Client: The surface in question is a mostly helical patch on a GntR C-terminal domain-containing protein, with loops at its edges. The binder is a 69-residue minibinder.

Target sequence: MFNEQVRAILGARALLDDNDPRIESKWEELTEILSRDENLTLGFIQVCTKTELMFLSEVFEEIAYNLQSKRYIELLYSLDKRYPDLDLKRHIEVAESYMD

Starting binder: SASRRPITREDLADALAAIKENGVAVLDDGTPMDAAQYKAYVRAQFAAGNHHLVSKDVLEKFIRALERQ

In silico complex, binder last:
Amino acid sequence: MFNEQVRAILGARALLDDNDPRIESKWEELTEILSRDENLTLGFIQVCTKTELMFLSEVFEEIAYNLQSKRYIELLYSLDKRYPDLDLKRHIEVAESYMD
Amino acid sequence: SASRRPITREDLADALAAIKENGVAVLDDGTPMDAAQYKAYVRAQFAAGNHHLVSKDVLEKFIRALERQ
Repeated sequence: MFNEQVRAILGARALLDDNDPRIESKWEELTEILSRDENLTLGFIQVCTKTELMFLSEVFEEIAYNLQSKRYIELLYSLDKRYPDLDLKRHIEVAESYMD
Repeated sequence: SASRRPITREDLADALAAIKENGVAVLDDGTPMDAAQYKAYVRAQFAAGNHHLVSKDVLEKFIRALERQ
């Protein structure tokens, strides 16, 4: 159920062009649901598809700020190593910069 | 002076890192800005819609991180 809800939001984001104003509402929805519970968020990220991870990277910093979780940051760096062609390293560094 | 390109998430991260390390961020045209100057700059650019894939939430968090400098 949690994972299905996250996937629905990511699917909706994937259908929007980069200049669509509705993108911000999808970012807000993703941020809200993925900031509820550290373990549920980590559980989703561990099983999400490569395409889902690419779109999720757009809210990495919001989730980092809200969760303040080193485990989250460590998981993101492990995914960067797994998918080097997504160029996630810079996005993860940005997210880490918003940790206290 | 020439119009400035839209601000990206990478621009914000680079500026924050530069201000943390050197006290100033240097824009593409060579203009140096300290934390207070960059805050005013980014607020003006965002109000003008001159940003690409930067959420209001990212801007707010960036401003708070900048103010901690």

Consultant: The structures are models, and every verdict on binding is a prediction drawn from the computed interface, not a measurement. Each mutant is built on and compared with the baseline, the best design so far.

Client: What does the binder edit Arg68→Lys do?

Consultant: It ranks far higher and becomes the baseline. The starting binder cannot be placed reliably on the target, whereas the mutant can. Lys68, on helix 3, forms a salt bridge with target Asp100 and a hydrogen bond to the backbone of target Met99. Both side chains are positive, so lysine's shape may fit better, though there are no earlier contacts to compare.

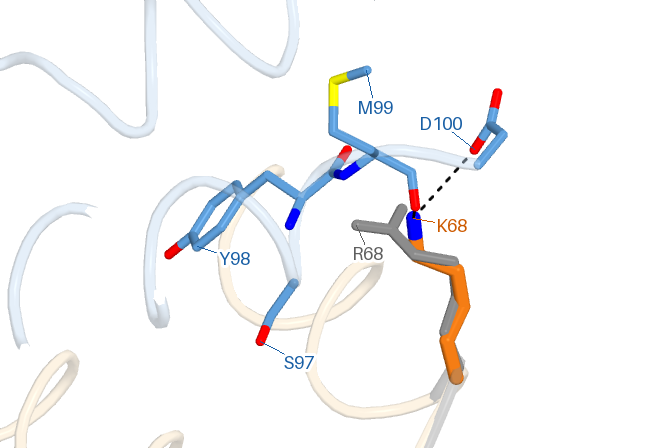
Arg68→Lys near target Met99 and Asp100, with the old binder laid onto the new pose, the old side chain gray, the new one orange and target residues blue. Throughout, dashed lines are the polar contacts of just the one model drawn; the discussion ignores those that don't recur across predictions.

Client: How about Ser55→Asn, in the loop?

Consultant: This mutant ranks lower, so serine stays. Ser55 only grazes target Glu24, while asparagine hydrogen-bonds to target Glu24 and Glu28. Those added bonds do not explain the drop.

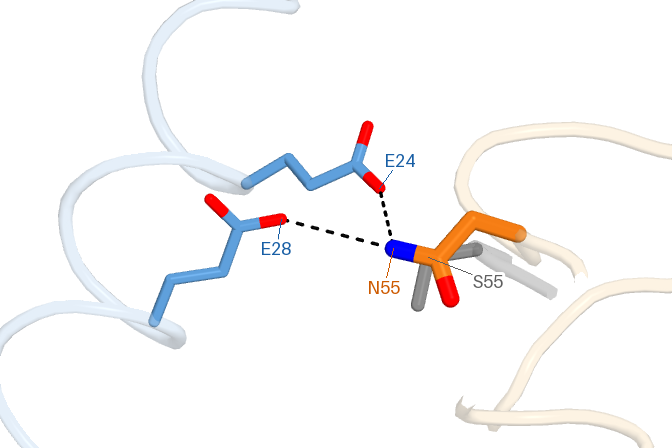
Ser55→Asn beside target Glu24 and Glu28.

Client: And Arg9→Glu, on helix 1?

Consultant: The modelled interaction gets far weaker, and the edit is dropped. Arg9 rests against target Trp27, hydrogen-bonds to the backbone of target Glu58 and forms salt bridges with target Glu61 and Glu62. With glutamate, no dependable binding position emerges, probably because a negative charge now faces an acidic cluster.

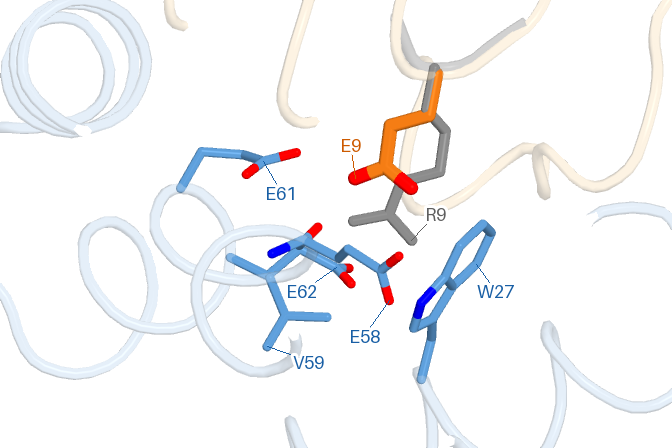
Arg9→Glu laid onto the earlier pose, near target Trp27, Glu58, Glu61 and Glu62.

Client: What happens with Lys20→Glu?

Consultant: It is expected to hurt badly, so lysine remains. Lys20, on helix 1, hydrogen-bonds to target Ser97, and the mutant's placement becomes uncertain. Target Glu93 lies nearby, so repulsion may add to the loss of that bond.

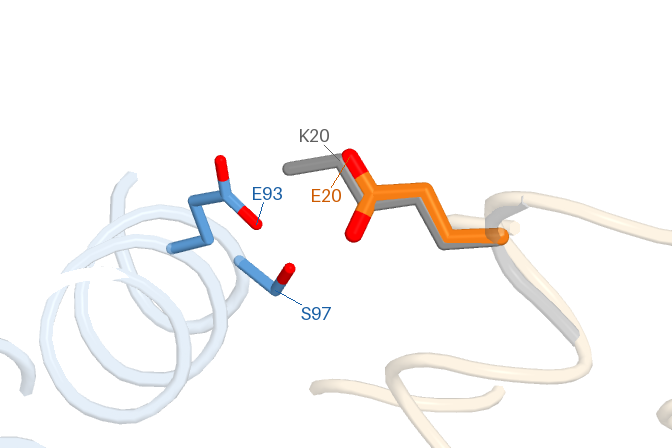
Lys20→Glu laid onto the earlier pose, near target Glu93 and Ser97.

Client: Where does Ser55→Arg land?

Consultant: Far lower, leaving the baseline unchanged. Where serine skims target Glu24, arginine lies against target Trp27 and Glu62 and hydrogen-bonds to Thr31. Binder Arg9 meanwhile loses its Trp27 contact, its Glu58 backbone bond and its Glu62 salt bridge. It instead bonds to the backbone of target Ser57 and leans on Glu58 and His91. The new arginine seems to crowd it out of a better site.

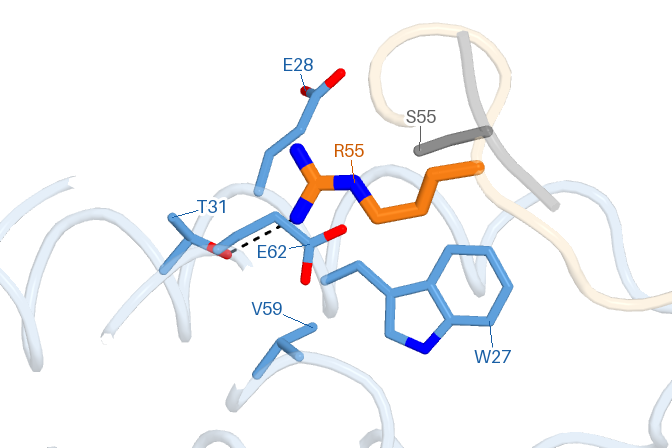
Ser55→Arg near target Trp27, Thr31 and Glu62, with the old binder laid onto the new pose.

Client: What about Ala13→Arg?

Consultant: The modelled interaction gets much stronger, and this edit joins Lys68 in the baseline. Ala13, on helix 1, touches only target Val94. Arginine keeps that contact and extends along target Glu58, Glu61 and His91, bonding to the Glu58 backbone and forming a salt bridge with Glu61. Binder Arg9 gives up its own bridge to Glu61, but a long positive side chain reaching into this acidic patch apparently more than repays that.

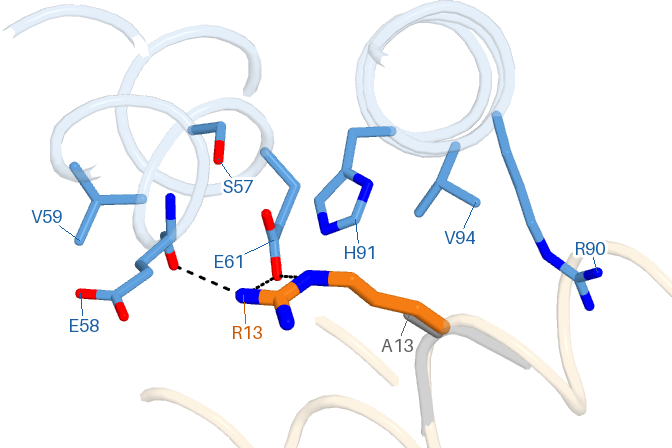
Ala13→Arg among target Glu58, Glu61, His91 and Val94.

Client: How does Arg9→Asn fare?

Consultant: It ranks far lower and is set aside. In this baseline, Arg9 still contacts target Trp27 and the Glu58 backbone, while the mutant has no trustworthy docking arrangement. Asparagine is neutral, so charge reversal is not needed for a large loss. It likely lacks both the reach and the positive charge for this site.

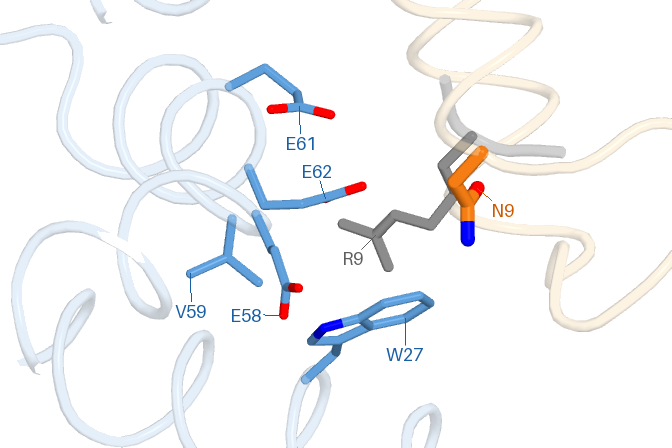
Arg9→Asn near target Trp27, Glu58 and Glu62.

Client: And Ala17→Leu?

Consultant: That is expected to help, and the baseline now carries Leu17 with Arg13 and Lys68. Alanine at this helix 1 position meets target Arg90, and leucine also covers target Glu93 and Val94. Binder Arg13 stops packing against target Glu58, but leucine's nonpolar contact with valine and the carbon stems of the charged residues plausibly outweighs that.

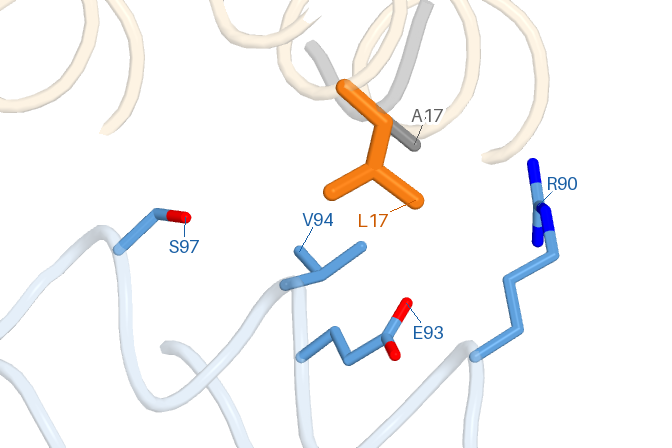
Ala17→Leu beside target Arg90, Glu93 and Val94.

Client: What does His52→Lys change?

Consultant: The ranking hardly moves, so histidine stays. His52, in the loop, just brushes target Asn19, whereas lysine lies against it and donates a hydrogen bond. A polar contact at the rim may offer little over contact with water.

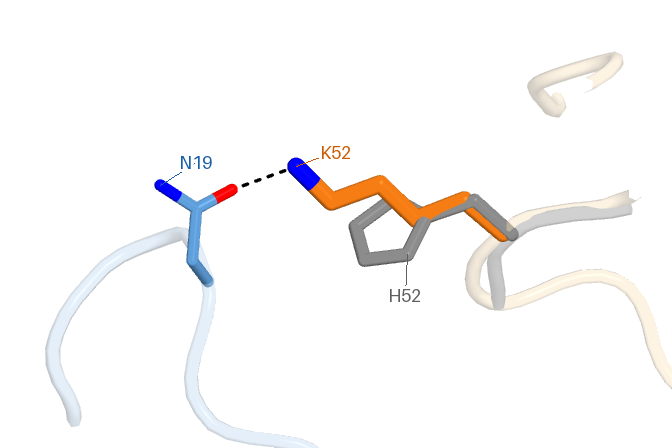
His52→Lys beside target Asn19.

Client: What is the prediction for Lys61→Met, on helix 3?

Consultant: Roughly a tie, and lysine is retained. Lys61 forms a salt bridge with target Glu62, hydrogen-bonds to Asn66 and lies against Tyr65 and Tyr98. Methionine touches Glu62 and both tyrosines without the polar bonds. Binder Arg64 loses its hydrogen bond to target Tyr65, but binder Asp57 no longer sits near the like charge of target Glu62, so the changes may cancel.

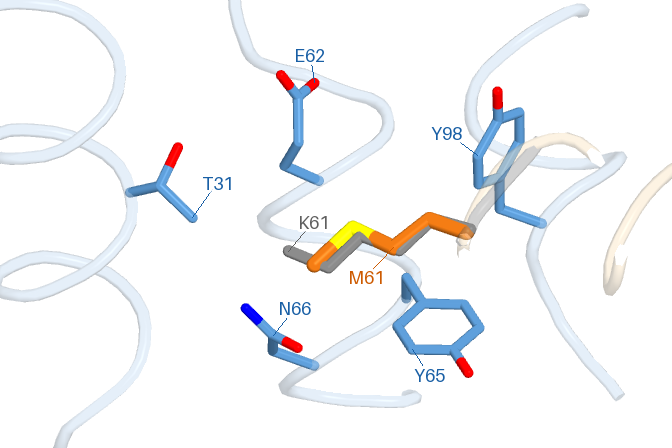
Lys61→Met among target Glu62, Tyr65, Asn66 and Tyr98.

Client: How about Arg9→Leu?

Consultant: The modelled interaction gets weaker, so arginine stays. Leucine preserves the contact with target Trp27 but loses the Glu58 backbone bond and the Glu62 salt bridge that arginine makes in this baseline. Covering the ring may be why it suffers less than glutamate or asparagine.

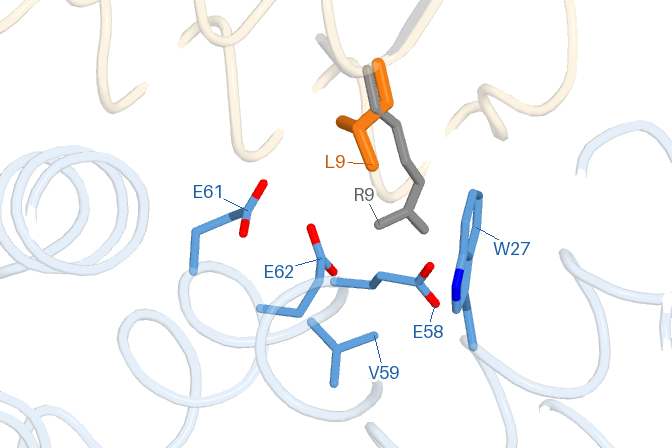
Arg9→Leu near target Trp27, Glu58 and Glu62.

Client: And Leu53→Gln, in the loop?

Consultant: It ranks about level and is not adopted. Like leucine, glutamine rests on target Trp27, and it adds contact with Glu24 and a hydrogen bond to the Asp18 backbone. The backbone bond to target Glu24 passes from binder Ser55 to Val54, and binder Lys61 settles against target Glu62. This looks like an equivalent arrangement around the tryptophan.

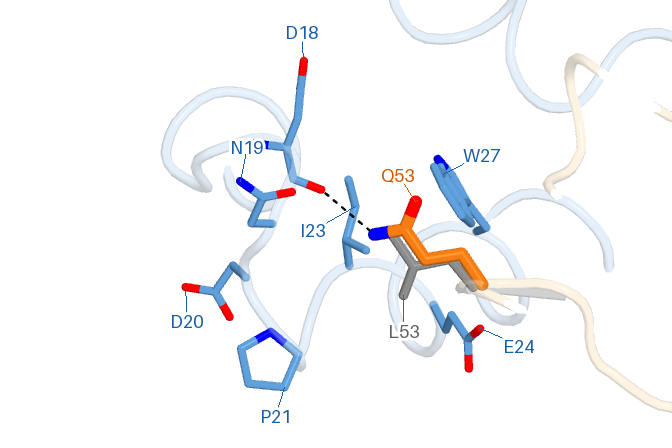
Leu53→Gln near target Asp18, Glu24 and Trp27.

Client: What comes of Lys61→Trp?

Consultant: It is expected to hurt, and the baseline holds. Tryptophan contacts target Thr31, Glu62 and Tyr65, giving up lysine's salt bridge, its Asn66 bond and its contact with Tyr98. Binder Asp57 is again relieved of its closeness to target Glu62. Methionine also lacks the polar bonds yet keeps Tyr98 and ties, which points to the lost tyrosine contact or the ring's bulk.

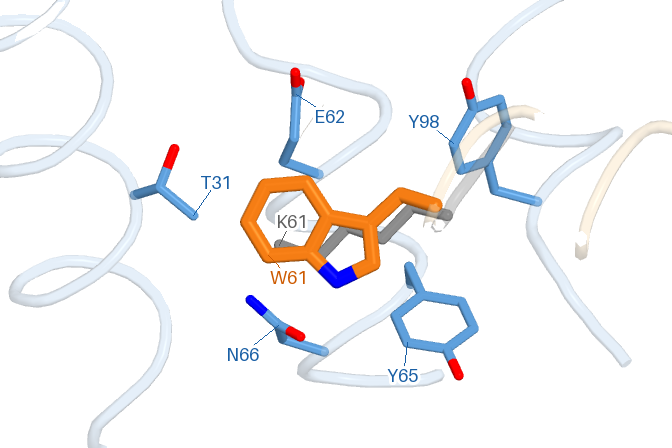
Lys61→Trp among target Thr31, Glu62, Tyr65 and Tyr98.

Client: How does Val58→Tyr compare?

Consultant: The modelled interaction is essentially unchanged, so valine remains. Val58, on helix 3, scarcely reaches target Glu62. Tyrosine lies against target Glu61 and Glu62 and hydrogen-bonds to Glu61, but binder Lys20 loses its bond to target Ser97, possibly offsetting the gain.

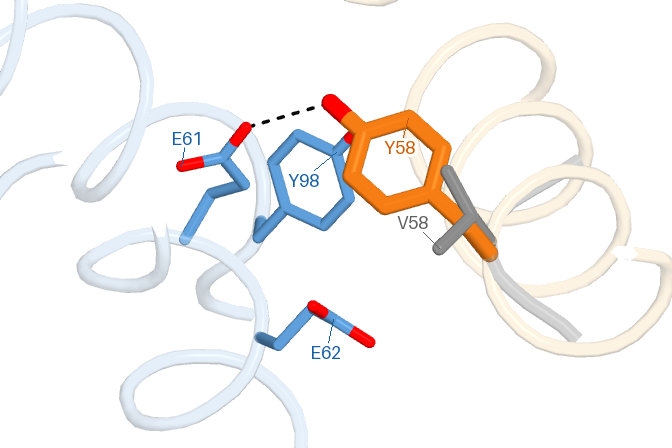
Val58→Tyr beside target Glu61 and Glu62.

Client: What about Leu53→Met?

Consultant: It is expected neither to help nor to hurt, and leucine stays. Methionine keeps the contact with target Trp27 and also reaches Pro21, which seems to add little.

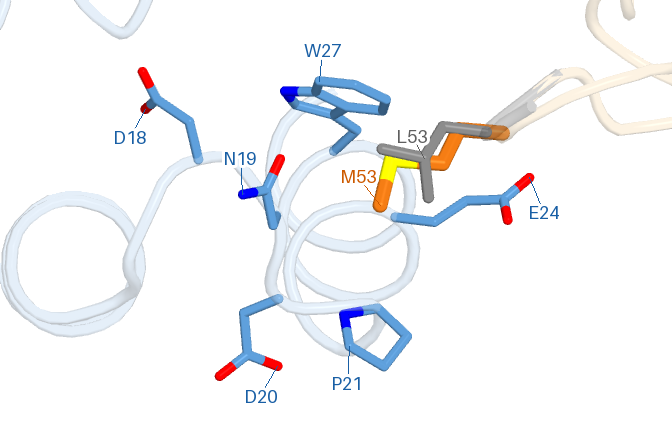
Leu53→Met near target Pro21 and Trp27.

Client: And Leu53→Val?

Consultant: This one ranks lower and is not kept. Valine still touches target Trp27 and adds Glu24, but binder Ser55 loses its backbone bond to Glu24, and binder Arg9 loses its polar links to target Glu58 and Glu62. Since glutamine and methionine are tolerated, valine's shorter, beta-branched shape may shift the loop and its neighbours.

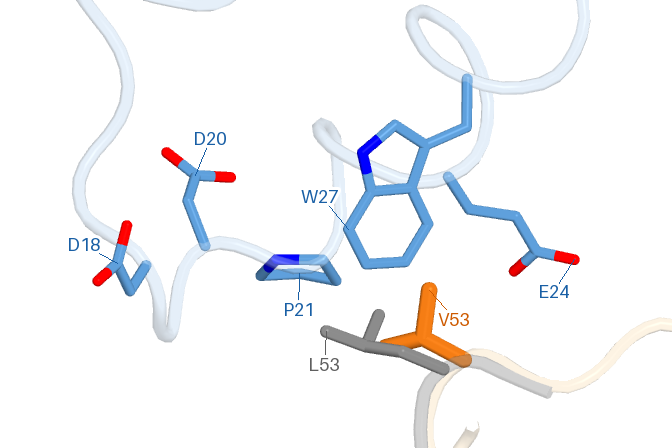
Leu53→Val near target Glu24 and Trp27.

Client: Where does Lys68→His rank?

Consultant: About even with the baseline, which keeps lysine. Here Lys68 pairs with target Asp100 and bonds to the backbone of Tyr98. Histidine makes only glancing contact with Asp100, but binder Gln69 gains a bond to the backbone of target Ser97, and binder Lys61 packs against target Glu62. These may compensate, so the salt bridge appears dispensable.

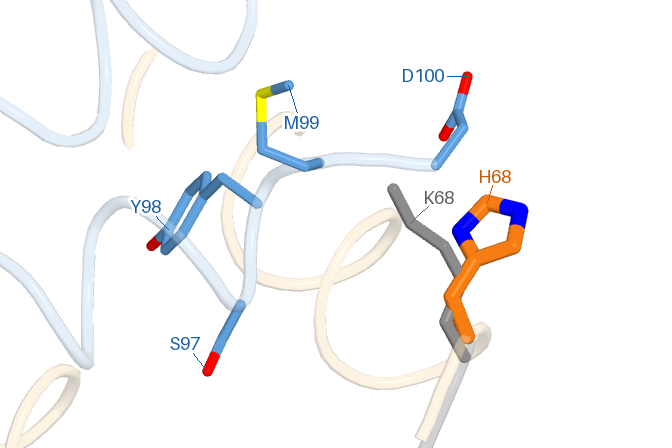
Lys68→His near target Ser97, Tyr98 and Asp100.

Client: What does Gln45→Glu do?

Consultant: It makes no real difference to the ranking, and glutamine stays. Neither side chain at this helix 2 position keeps contact with the target, which probably explains why the charge is tolerated. Binder Lys61 gains packing against target Glu62, to no evident benefit.

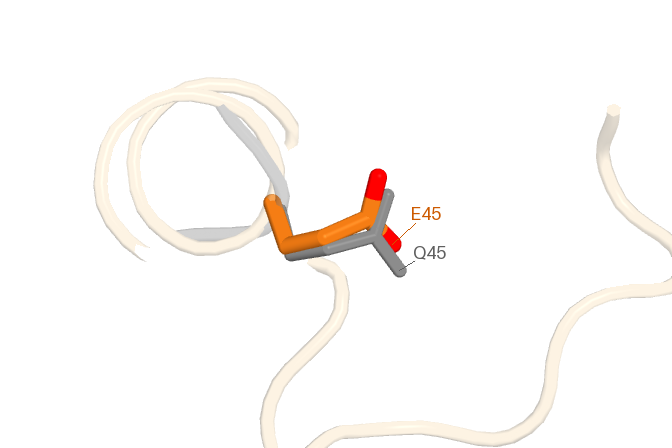
Gln45→Glu, with no target residue close enough to draw.

Client: Which design ranks highest overall?

Consultant: The one carrying Ala13→Arg + Ala17→Leu + Arg68→Lys, which ranks far above the start and has a confidently predicted interface.

Its sequence: SASRRPITREDLRDALLAIKENGVAVLDDGTPMDAAQYKAYVRAQFAAGNHHLVSKDVLEKFIRALEKQ

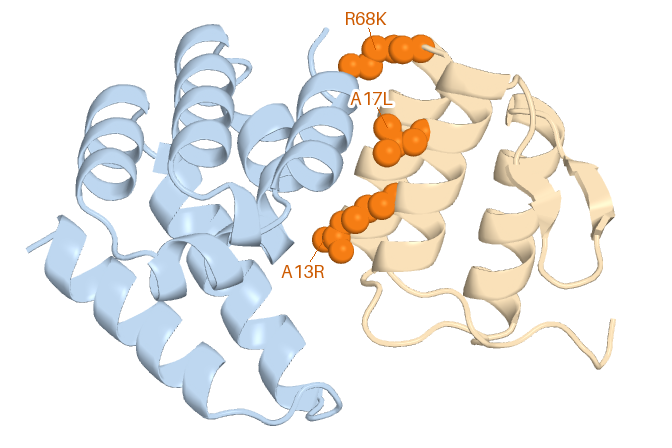
The whole final complex, with the target pale blue, the binder pale orange and the side chains that differ from the start as orange spheres.

Client: So what does this target want from a binder?

Consultant: The predictions favor long positive side chains on helix 1, facing the target's Glu58, Glu61 and Glu62. Binder Arg9 and Arg13 each combine a salt bridge, a backbone hydrogen bond and packing. Further along, leucine suits position 17, over target Val94, and Lys20 reaches target Ser97. Binder Glu10 and Asp14 pair with target Arg90, though no mutant tests them.

In the binder's loop, they favor a small serine at 55, and leucine or a longer flexible chain at 53 against target Trp27. On helix 3, position 61 suits a slender lysine or methionine across target Tyr65 and Tyr98, and position 68 suits lysine or histidine near target Asp100.

They argue against glutamate at binder positions 9 or 20, shorter side chains at 9, valine at 53, asparagine or arginine at 55, tryptophan at 61 and arginine at 68. Extra contacts alone do not ensure stronger predicted binding, especially when they pull binder Arg9 off its bond to the target's Glu58 backbone.